# Mutating a nanobody against a winged helix-turn-helix protein

The target was a winged helix-turn-helix domain-containing protein from Nitrogeniibacter aestuarii.

Target sequence: MTQTLKLSVRVFVDDTIALGPGKLSLLESIADNGSISAAARAMGMSYARAWRLVDDMNRCFKTPLVITASGGKHGGGARVTDEGRQMLSVYREMQARVREAAADGYARIQPLLREHTED

Starting nanobody, numbered sequentially along its chain: QVQLVESGGGVVQAGGSLRLSCAASGSNFTIFLMAWYRQAPGNVRRLVAAIMVRNGITNYEDSVRGRFTISRDNAENTVSLQMNSLKPEDTAIYYCNVYVKNRGTGRWSDSWGQGTQVTVSS

This is the structural model for those sequences.
Amino acid sequence: MTQTLKLSVRVFVDDTIALGPGKLSLLESIADNGSISAAARAMGMSYARAWRLVDDMNRCFKTPLVITASGGKHGGGARVTDEGRQMLSVYREMQARVREAAADGYARIQPLLREHTED
Amino acid sequence: QVQLVESGGGVVQAGGSLRLSCAASGSNFTIFLMAWYRQAPGNVRRLVAAIMVRNGITNYEDSVRGRFTISRDNAENTVSLQMNSLKPEDTAIYYCNVYVKNRGTGRWSDSWGQGTQVTVSS
């Protein structure tokens, strides 16, 4: 497929992105991998950036989305809270609704697009 | 731009101790996180320990927990790694890392030191 529609939704508190595509992916990766370090590696993201993104989310929401443990014997690290899982669900639903709403506009753009960029 | 200078590496016998130090200098940045990484020959660079500046929360690789202590001097923008009960497998090049926000542009970046060799002989 040569043409695609990419959509992103960013929710802000002040100048900080509370939720967006990157933070959503990080939440999913933490849920899958059980630590911020492992999640960062899986995403090709530096550990420091991953920790900052977690800190952003936790400072933007009334309750934390990710809870960290001070290292455990068997890779204690991080988990997504019930609130974090709720936000994953809400964000995915929001994305789906935005994509649905954009469909007519995209259909009008598609015939005007080249199949490949000109050299 | 942030500049990092590590010191304190060297050769030590197993069971010994070393203290690494890293000073961050430059202007117009806010440090979010300071960390130490290490790289043994033929391996990828791995996190050893990190400290968040805002609240002092630390994280350690499991193999160094209880033996290494990361600490920060707020007045000096200096991070240290106290390494006790050293083992031959701790032999590596140790790199200082800071994650900073440029106050003028708002951009985030990792900055790295040049590395300091730690060798633990049996």

Every gain, loss or lack of change described here was estimated by computation, as were the structures, and none was measured.

1. R54N+Y99H was expected to reduce affinity relative to the starting nanobody, which remained the running best. Binder R54 had formed a salt bridge with target D55, whereas the shorter, neutral asparagine only grazed it. Binder Y99 had rested against target A48, R49 and R52; histidine kept A48 and hydrogen-bonded to R52 but lost R49. Either mutation could account for the decline.

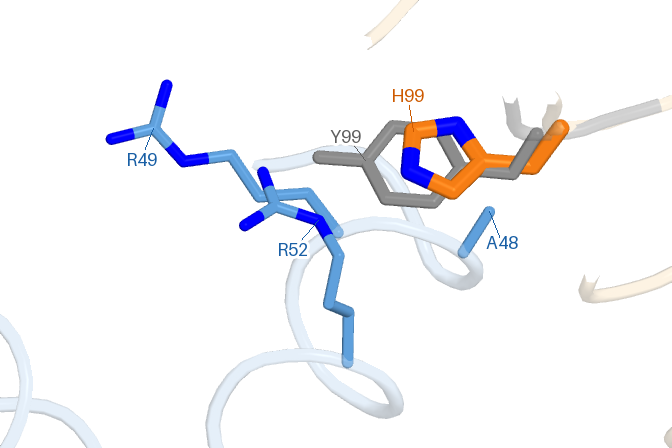
Y99H is shown beside target A48, R49 and R52, with the old side chain gray, the new one orange and target residues blue. Here and below, any dashes link polar atoms that lie close in one sampled model; the discussion ignores those that don't recur across predictions.

2. L33Q+R54H+I57A gave a large predicted loss. Binder L33 and I57 had both lain against target W51, with L33 also touching target A48. The variant could not be placed reliably, but a polar glutamine and a small alanine probably covered the tryptophan ring poorly, while histidine was unlikely to sustain the salt bridge to target D55.

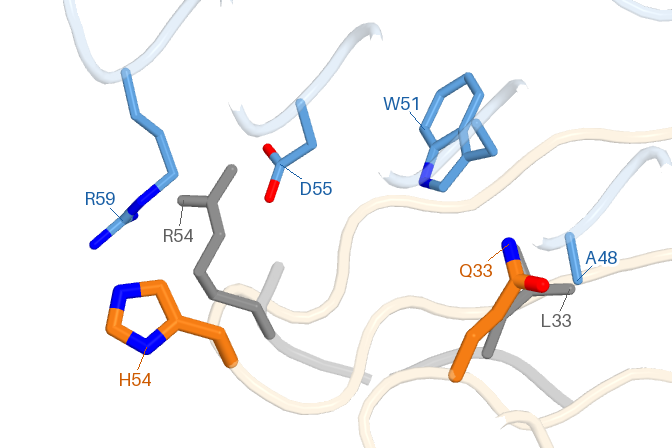
L33Q and R54H are shown with target A48, W51, D55 and R59.

3. With I57P+W108D, the nanobody was much less likely to bind, by the model. The mutations removed side chains that had met target W51 and R52, respectively, and no dependable complex emerged. Aspartate might seem a natural partner for arginine, but it lacks tryptophan's broad face, and proline may also have distorted CDR2.

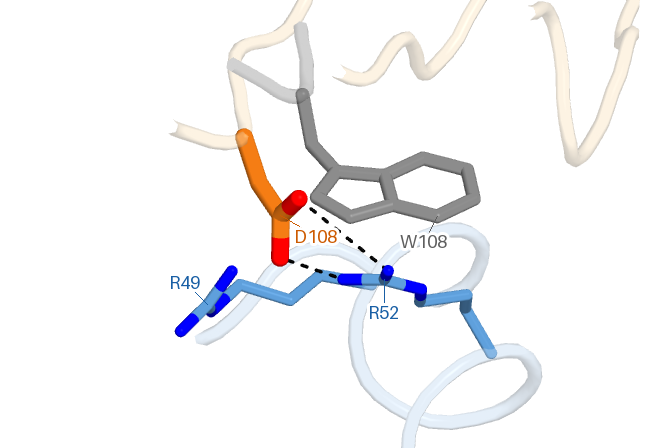
W108D is shown with target R49 and R52.

4. N97D+Y99R was predicted to bind far more weakly, and its position on the target was uncertain. Binder N97 had made no consistent contact, while Y99 had sat beside target R49 and R52. A third arginine there may have been repelled, although an effect of the new aspartate could not be excluded.

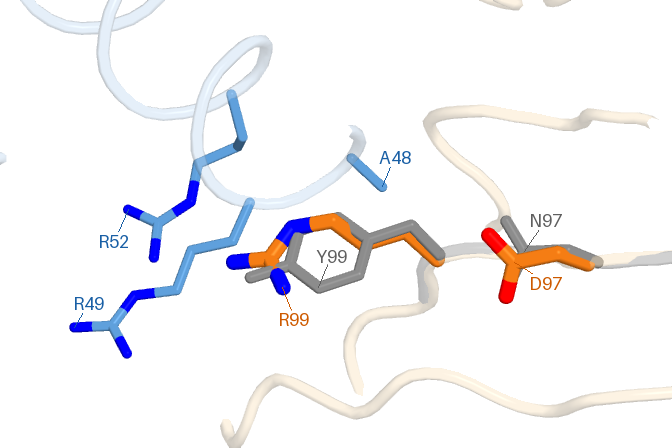
Y99R and N97D are laid onto the earlier pose, beside target A48, R49 and R52.

5. L33M+K101E+W108Y left predicted affinity about unchanged and was not kept. Methionine preserved leucine's contacts with target A48 and W51 and also reached target Y47. Tyrosine took over tryptophan's place against target R52, and binder position 101 had no lasting contact with either charge. The mutations may each have been neutral, or their effects may have cancelled.

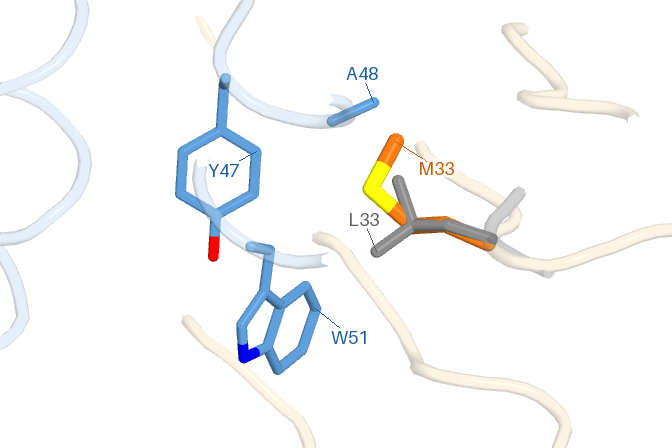
L33M is shown with target Y47, A48 and W51.

6. L33K+N59I was expected to reduce affinity sharply. Binder N59 had hydrogen-bonded to target Y47 and touched target W51. The new contacts were unresolved, but an isoleucine side chain cannot make that bond, and lysine would have brought a charge into the nonpolar patch at target A48 and W51.

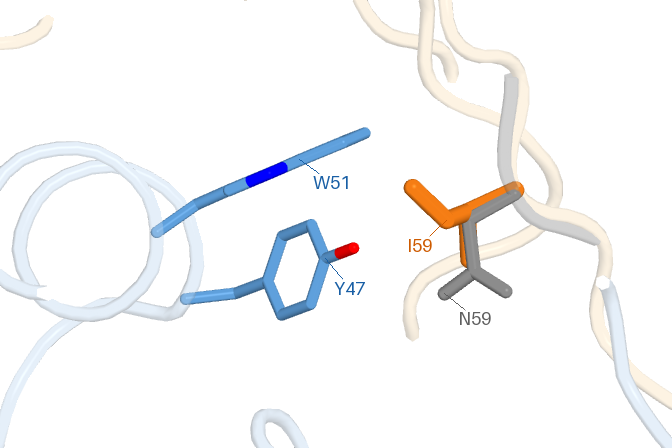
N59I is laid onto the earlier pose, beside target Y47 and W51.

7. A large predicted loss followed R54A+Y99V, for which no credible binding arrangement was found. Alanine could not pair with target D55, and the short, branched valine probably could not span target A48, R49 and R52 as tyrosine had.

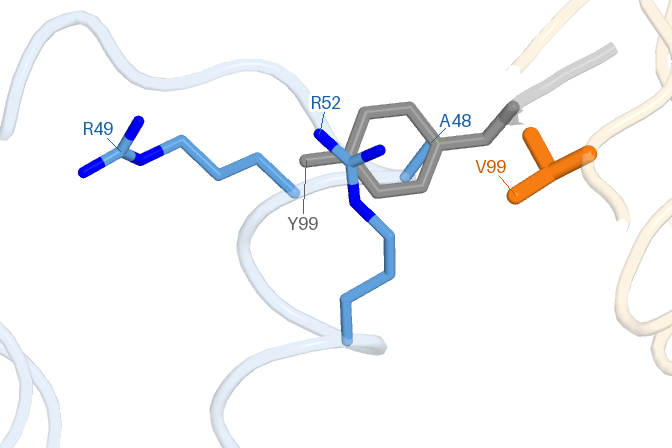
Y99V is shown with target A48, R49 and R52.

8. L33M+M52L+I57R was predicted to bind more tightly and became the running best, carrying all three mutations forward. Binder M33 again added target Y47 to its contacts, L52 kept target W51 but left D55, and R57 lay along target W51 while extending to T68. Arginine's long chain can cover an aromatic ring and still reach beyond it, which may have helped. The nanobody also shifted: its N59 lost the hydrogen bond to target Y47 and the contact with W51, and its D110 lost a hydrogen bond to target S46. No single mutation could be credited.

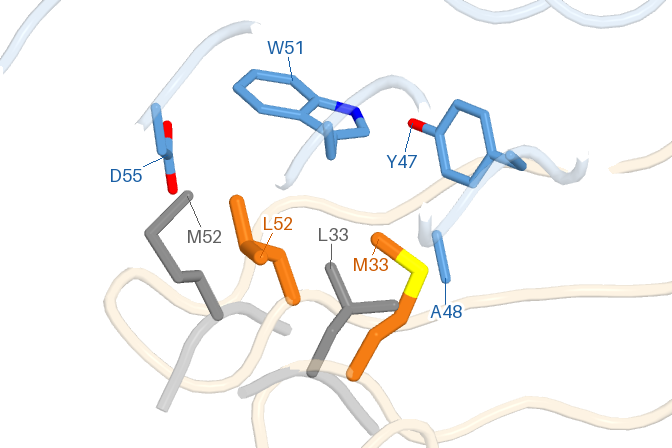
L33M and M52L are shown with target Y47, A48, W51 and D55.

9. Against this new running best, R54G+R57K+Y99R was much less likely to bind, by the model, and had no well-defined placement. Glycine removed the side chain paired with target D55, and lysine replaced the arginine spanning target W51 and T68. As in variant 4, binder R99 may have been repelled by target R49 and R52.

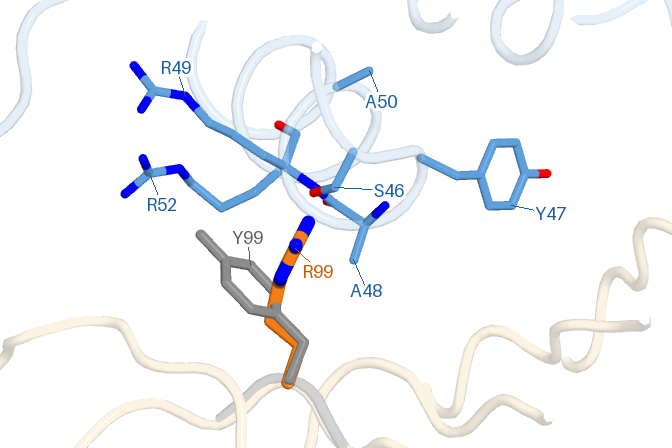
Y99R is laid onto the earlier pose, near target residues including A48, R49 and R52.

10. A50P+R57K+Y99F produced a steep predicted loss. Binder A50 had touched target Y47, and proline may have disturbed the backbone there. The other mutations looked conservative, but removed a guanidinium group near target T68 and a hydroxyl from the ring beside target R52. Without a trustworthy structure, the cause stayed open.

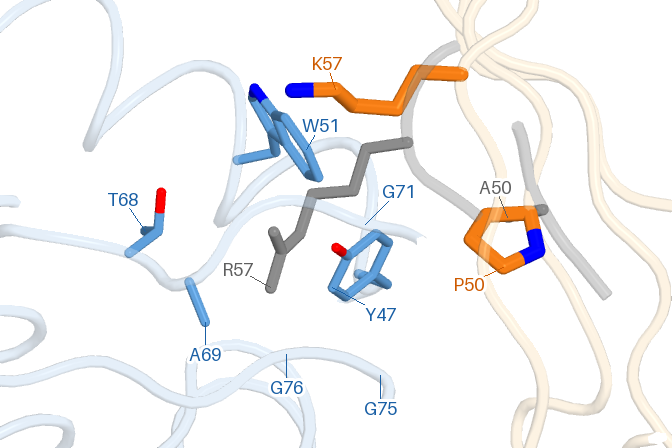
R57K and A50P are shown with target residues including Y47, W51, T68 and A69.

11. N59R+Y99L was expected to reduce affinity greatly, and its contacts could not be assigned. Arginine may have been too long for the place binder N59 occupied against target Y47. Leucine, though hydrophobic, offered no aromatic face to target R49 and R52.

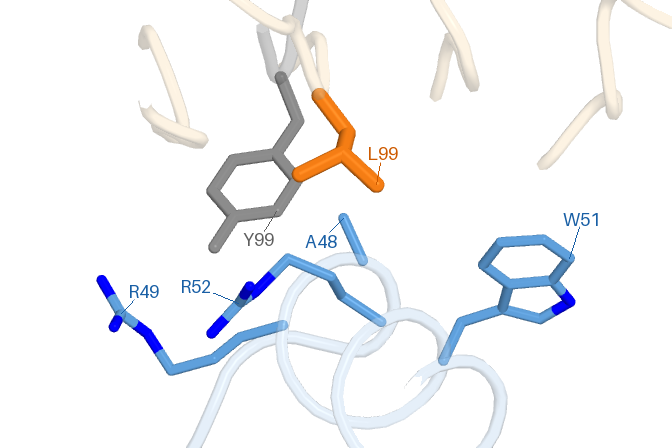
Y99L is shown with target A48, R49, W51 and R52.

12. N59S+W108E was predicted to bind much more weakly. Locally the contacts looked attractive: serine hydrogen-bonded to target Y47 and touched W51, while glutamate formed a salt bridge with target R52. However, the nanobody moved, taking its F32 off target W51 and its A50 off target Y47. Binder R46 and R54 also came close to the like charges of target R41 and R59, respectively. These changes, with the removal of the tryptophan ring, may have outweighed the new polar bonds.

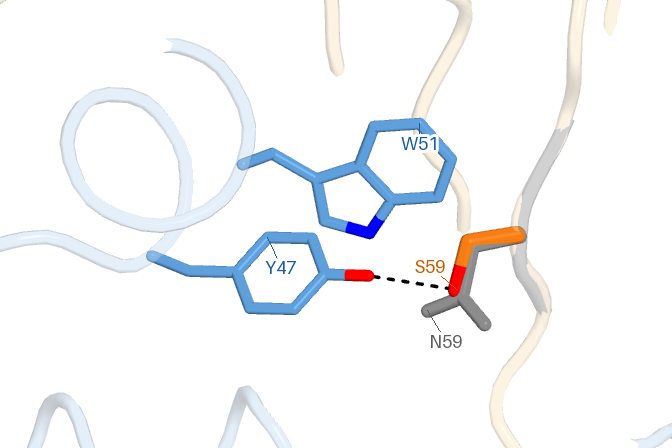
N59S is shown with target Y47 and W51, with the old binder laid onto the new pose.

13. For F32L+N59G, the predicted loss was large and the binding geometry uncertain. Binder F32 had covered target W51, R52 and D55, a surface that leucine might fill less well than a flat ring. Glycine left no side chain to meet target Y47.

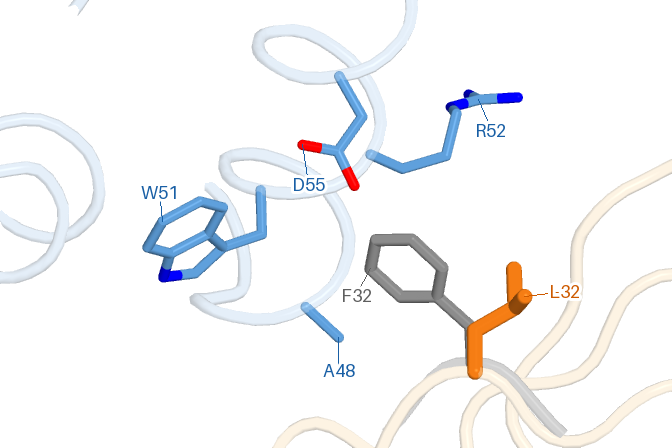
F32L is laid onto the earlier pose, beside target A48, W51, R52 and D55.

14. L52W+N59T+Y99A made the nanobody far less likely to bind, by the model. No reliable complex was obtained, but tryptophan could have crowded target W51, and the branched threonine could have fitted poorly against target Y47. Alanine presumably gave up most of tyrosine's coverage of target A48, R49 and R52.

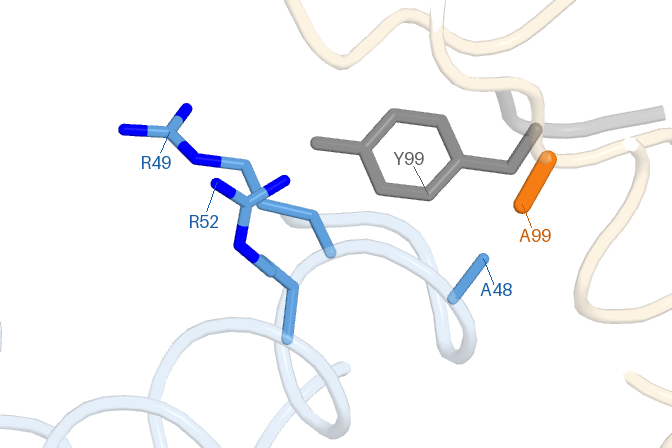
Y99A is shown with target A48, R49 and R52.

15. F32Y+R103T was expected to enhance affinity, and both mutations entered the running best. Tyrosine kept an aromatic ring against target W51 and R52 but no longer touched D55, while neither residue at binder position 103 engaged the target consistently. Elsewhere, binder Y37 gained a hydrogen bond to the backbone of target Y47, and binder R46 settled against target R41 despite their like charges. The hydrogen bond may have contributed, but the mutated residues' own contacts did not explain the improvement.

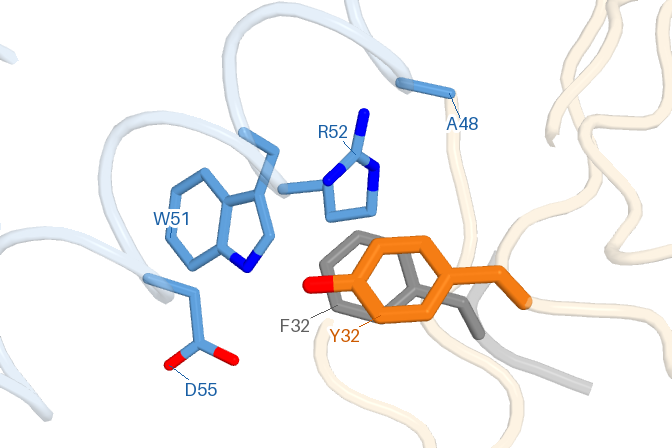
F32Y is shown with target A48, W51, R52 and D55.

16. M33F+W108Y brought a large predicted loss, with no convincing fit to the target. Binder M33 had nestled among target Y47, A48 and W51, where a rigid ring may have been too bulky. W108Y had preserved the contact with target R52 in variant 5, which pointed toward M33F as the cause, although the backgrounds differed.

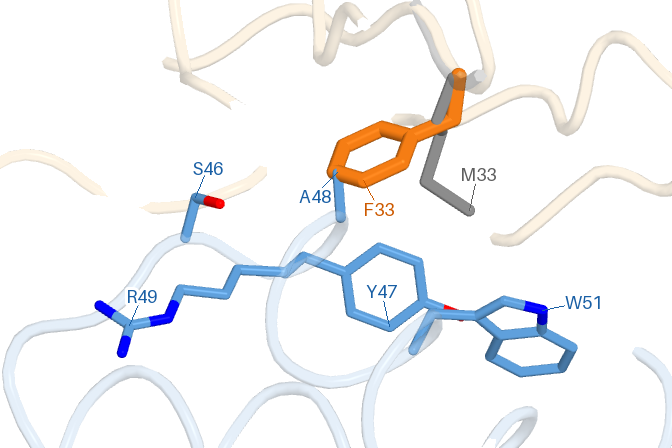
M33F is laid onto the earlier pose, near target residues including Y47, A48 and W51.

17. R54Y+N59V was predicted to bind far more weakly and could not be positioned with confidence. Binder R54 only brushed target D55 in the running best, so a broken salt bridge was an unlikely explanation. Valine may have suited target Y47 less well than asparagine, or the new tyrosine may have been hard to accommodate.

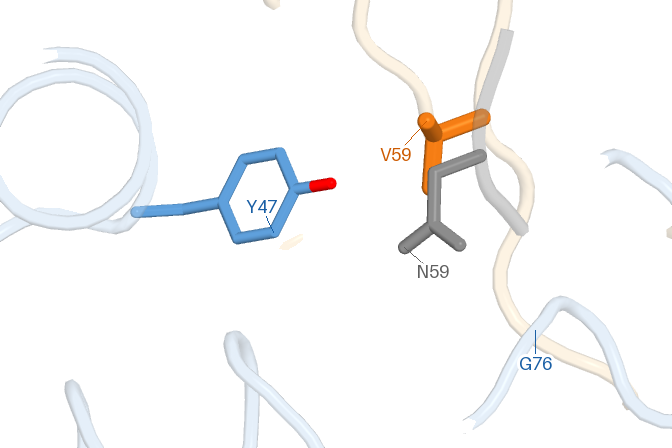
N59V is shown with target Y47 and G76.

The best design overall was variant 15, carrying F32Y+L33M+M52L+I57R+R103T. It was predicted to bind much more tightly than the starting nanobody, with moderate confidence in the modelled interface.

Final sequence: QVQLVESGGGVVQAGGSLRLSCAASGSNFTIYMMAWYRQAPGNVRRLVAAILVRNGRTNYEDSVRGRFTISRDNAENTVSLQMNSLKPEDTAIYYCNVYVKNTGTGRWSDSWGQGTQVTVSS

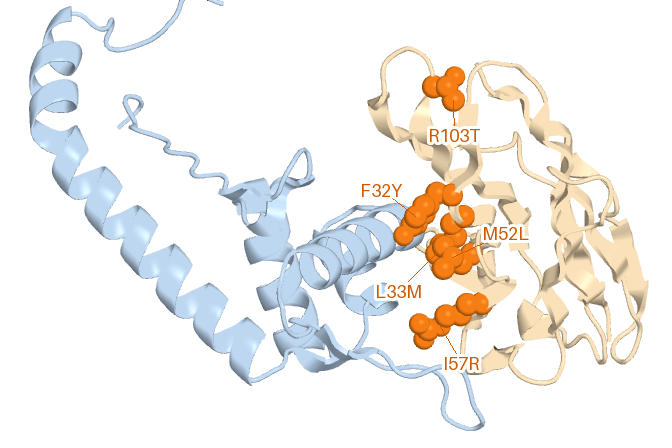
The whole final complex is shown with the target pale blue, the binder pale orange and the side chains that differ from the start as orange spheres.

The predictions favored a binder that enclosed target Y47, A48 and W51 with mostly nonpolar surface. In the final nanobody, a flexible M33 touched all three, while its L47, A50 and N59 met target Y47 and its Y32, L52 and R57 met target W51. Aromatic side chains appeared to suit the neighboring arginines: binder Y32, Y99 and W108 surrounded target R52, with Y99 hydrogen-bonding to it and also touching target A48 and R49. Further hydrogen bonds joined binder R57 to target T68 and the A69 backbone, binder Y37 to the target Y47 backbone, and binder D110 to target S46.

The predictions also favored retaining binder Y99, N59 and R54, since every variant that replaced one fared worse. They disfavored variants with glutamine, lysine or phenylalanine at binder position 33, proline at 50 or 57, or an acid at 108, even when that acid formed a salt bridge. Because all mutations came in combination, each of these preferences remained an inference.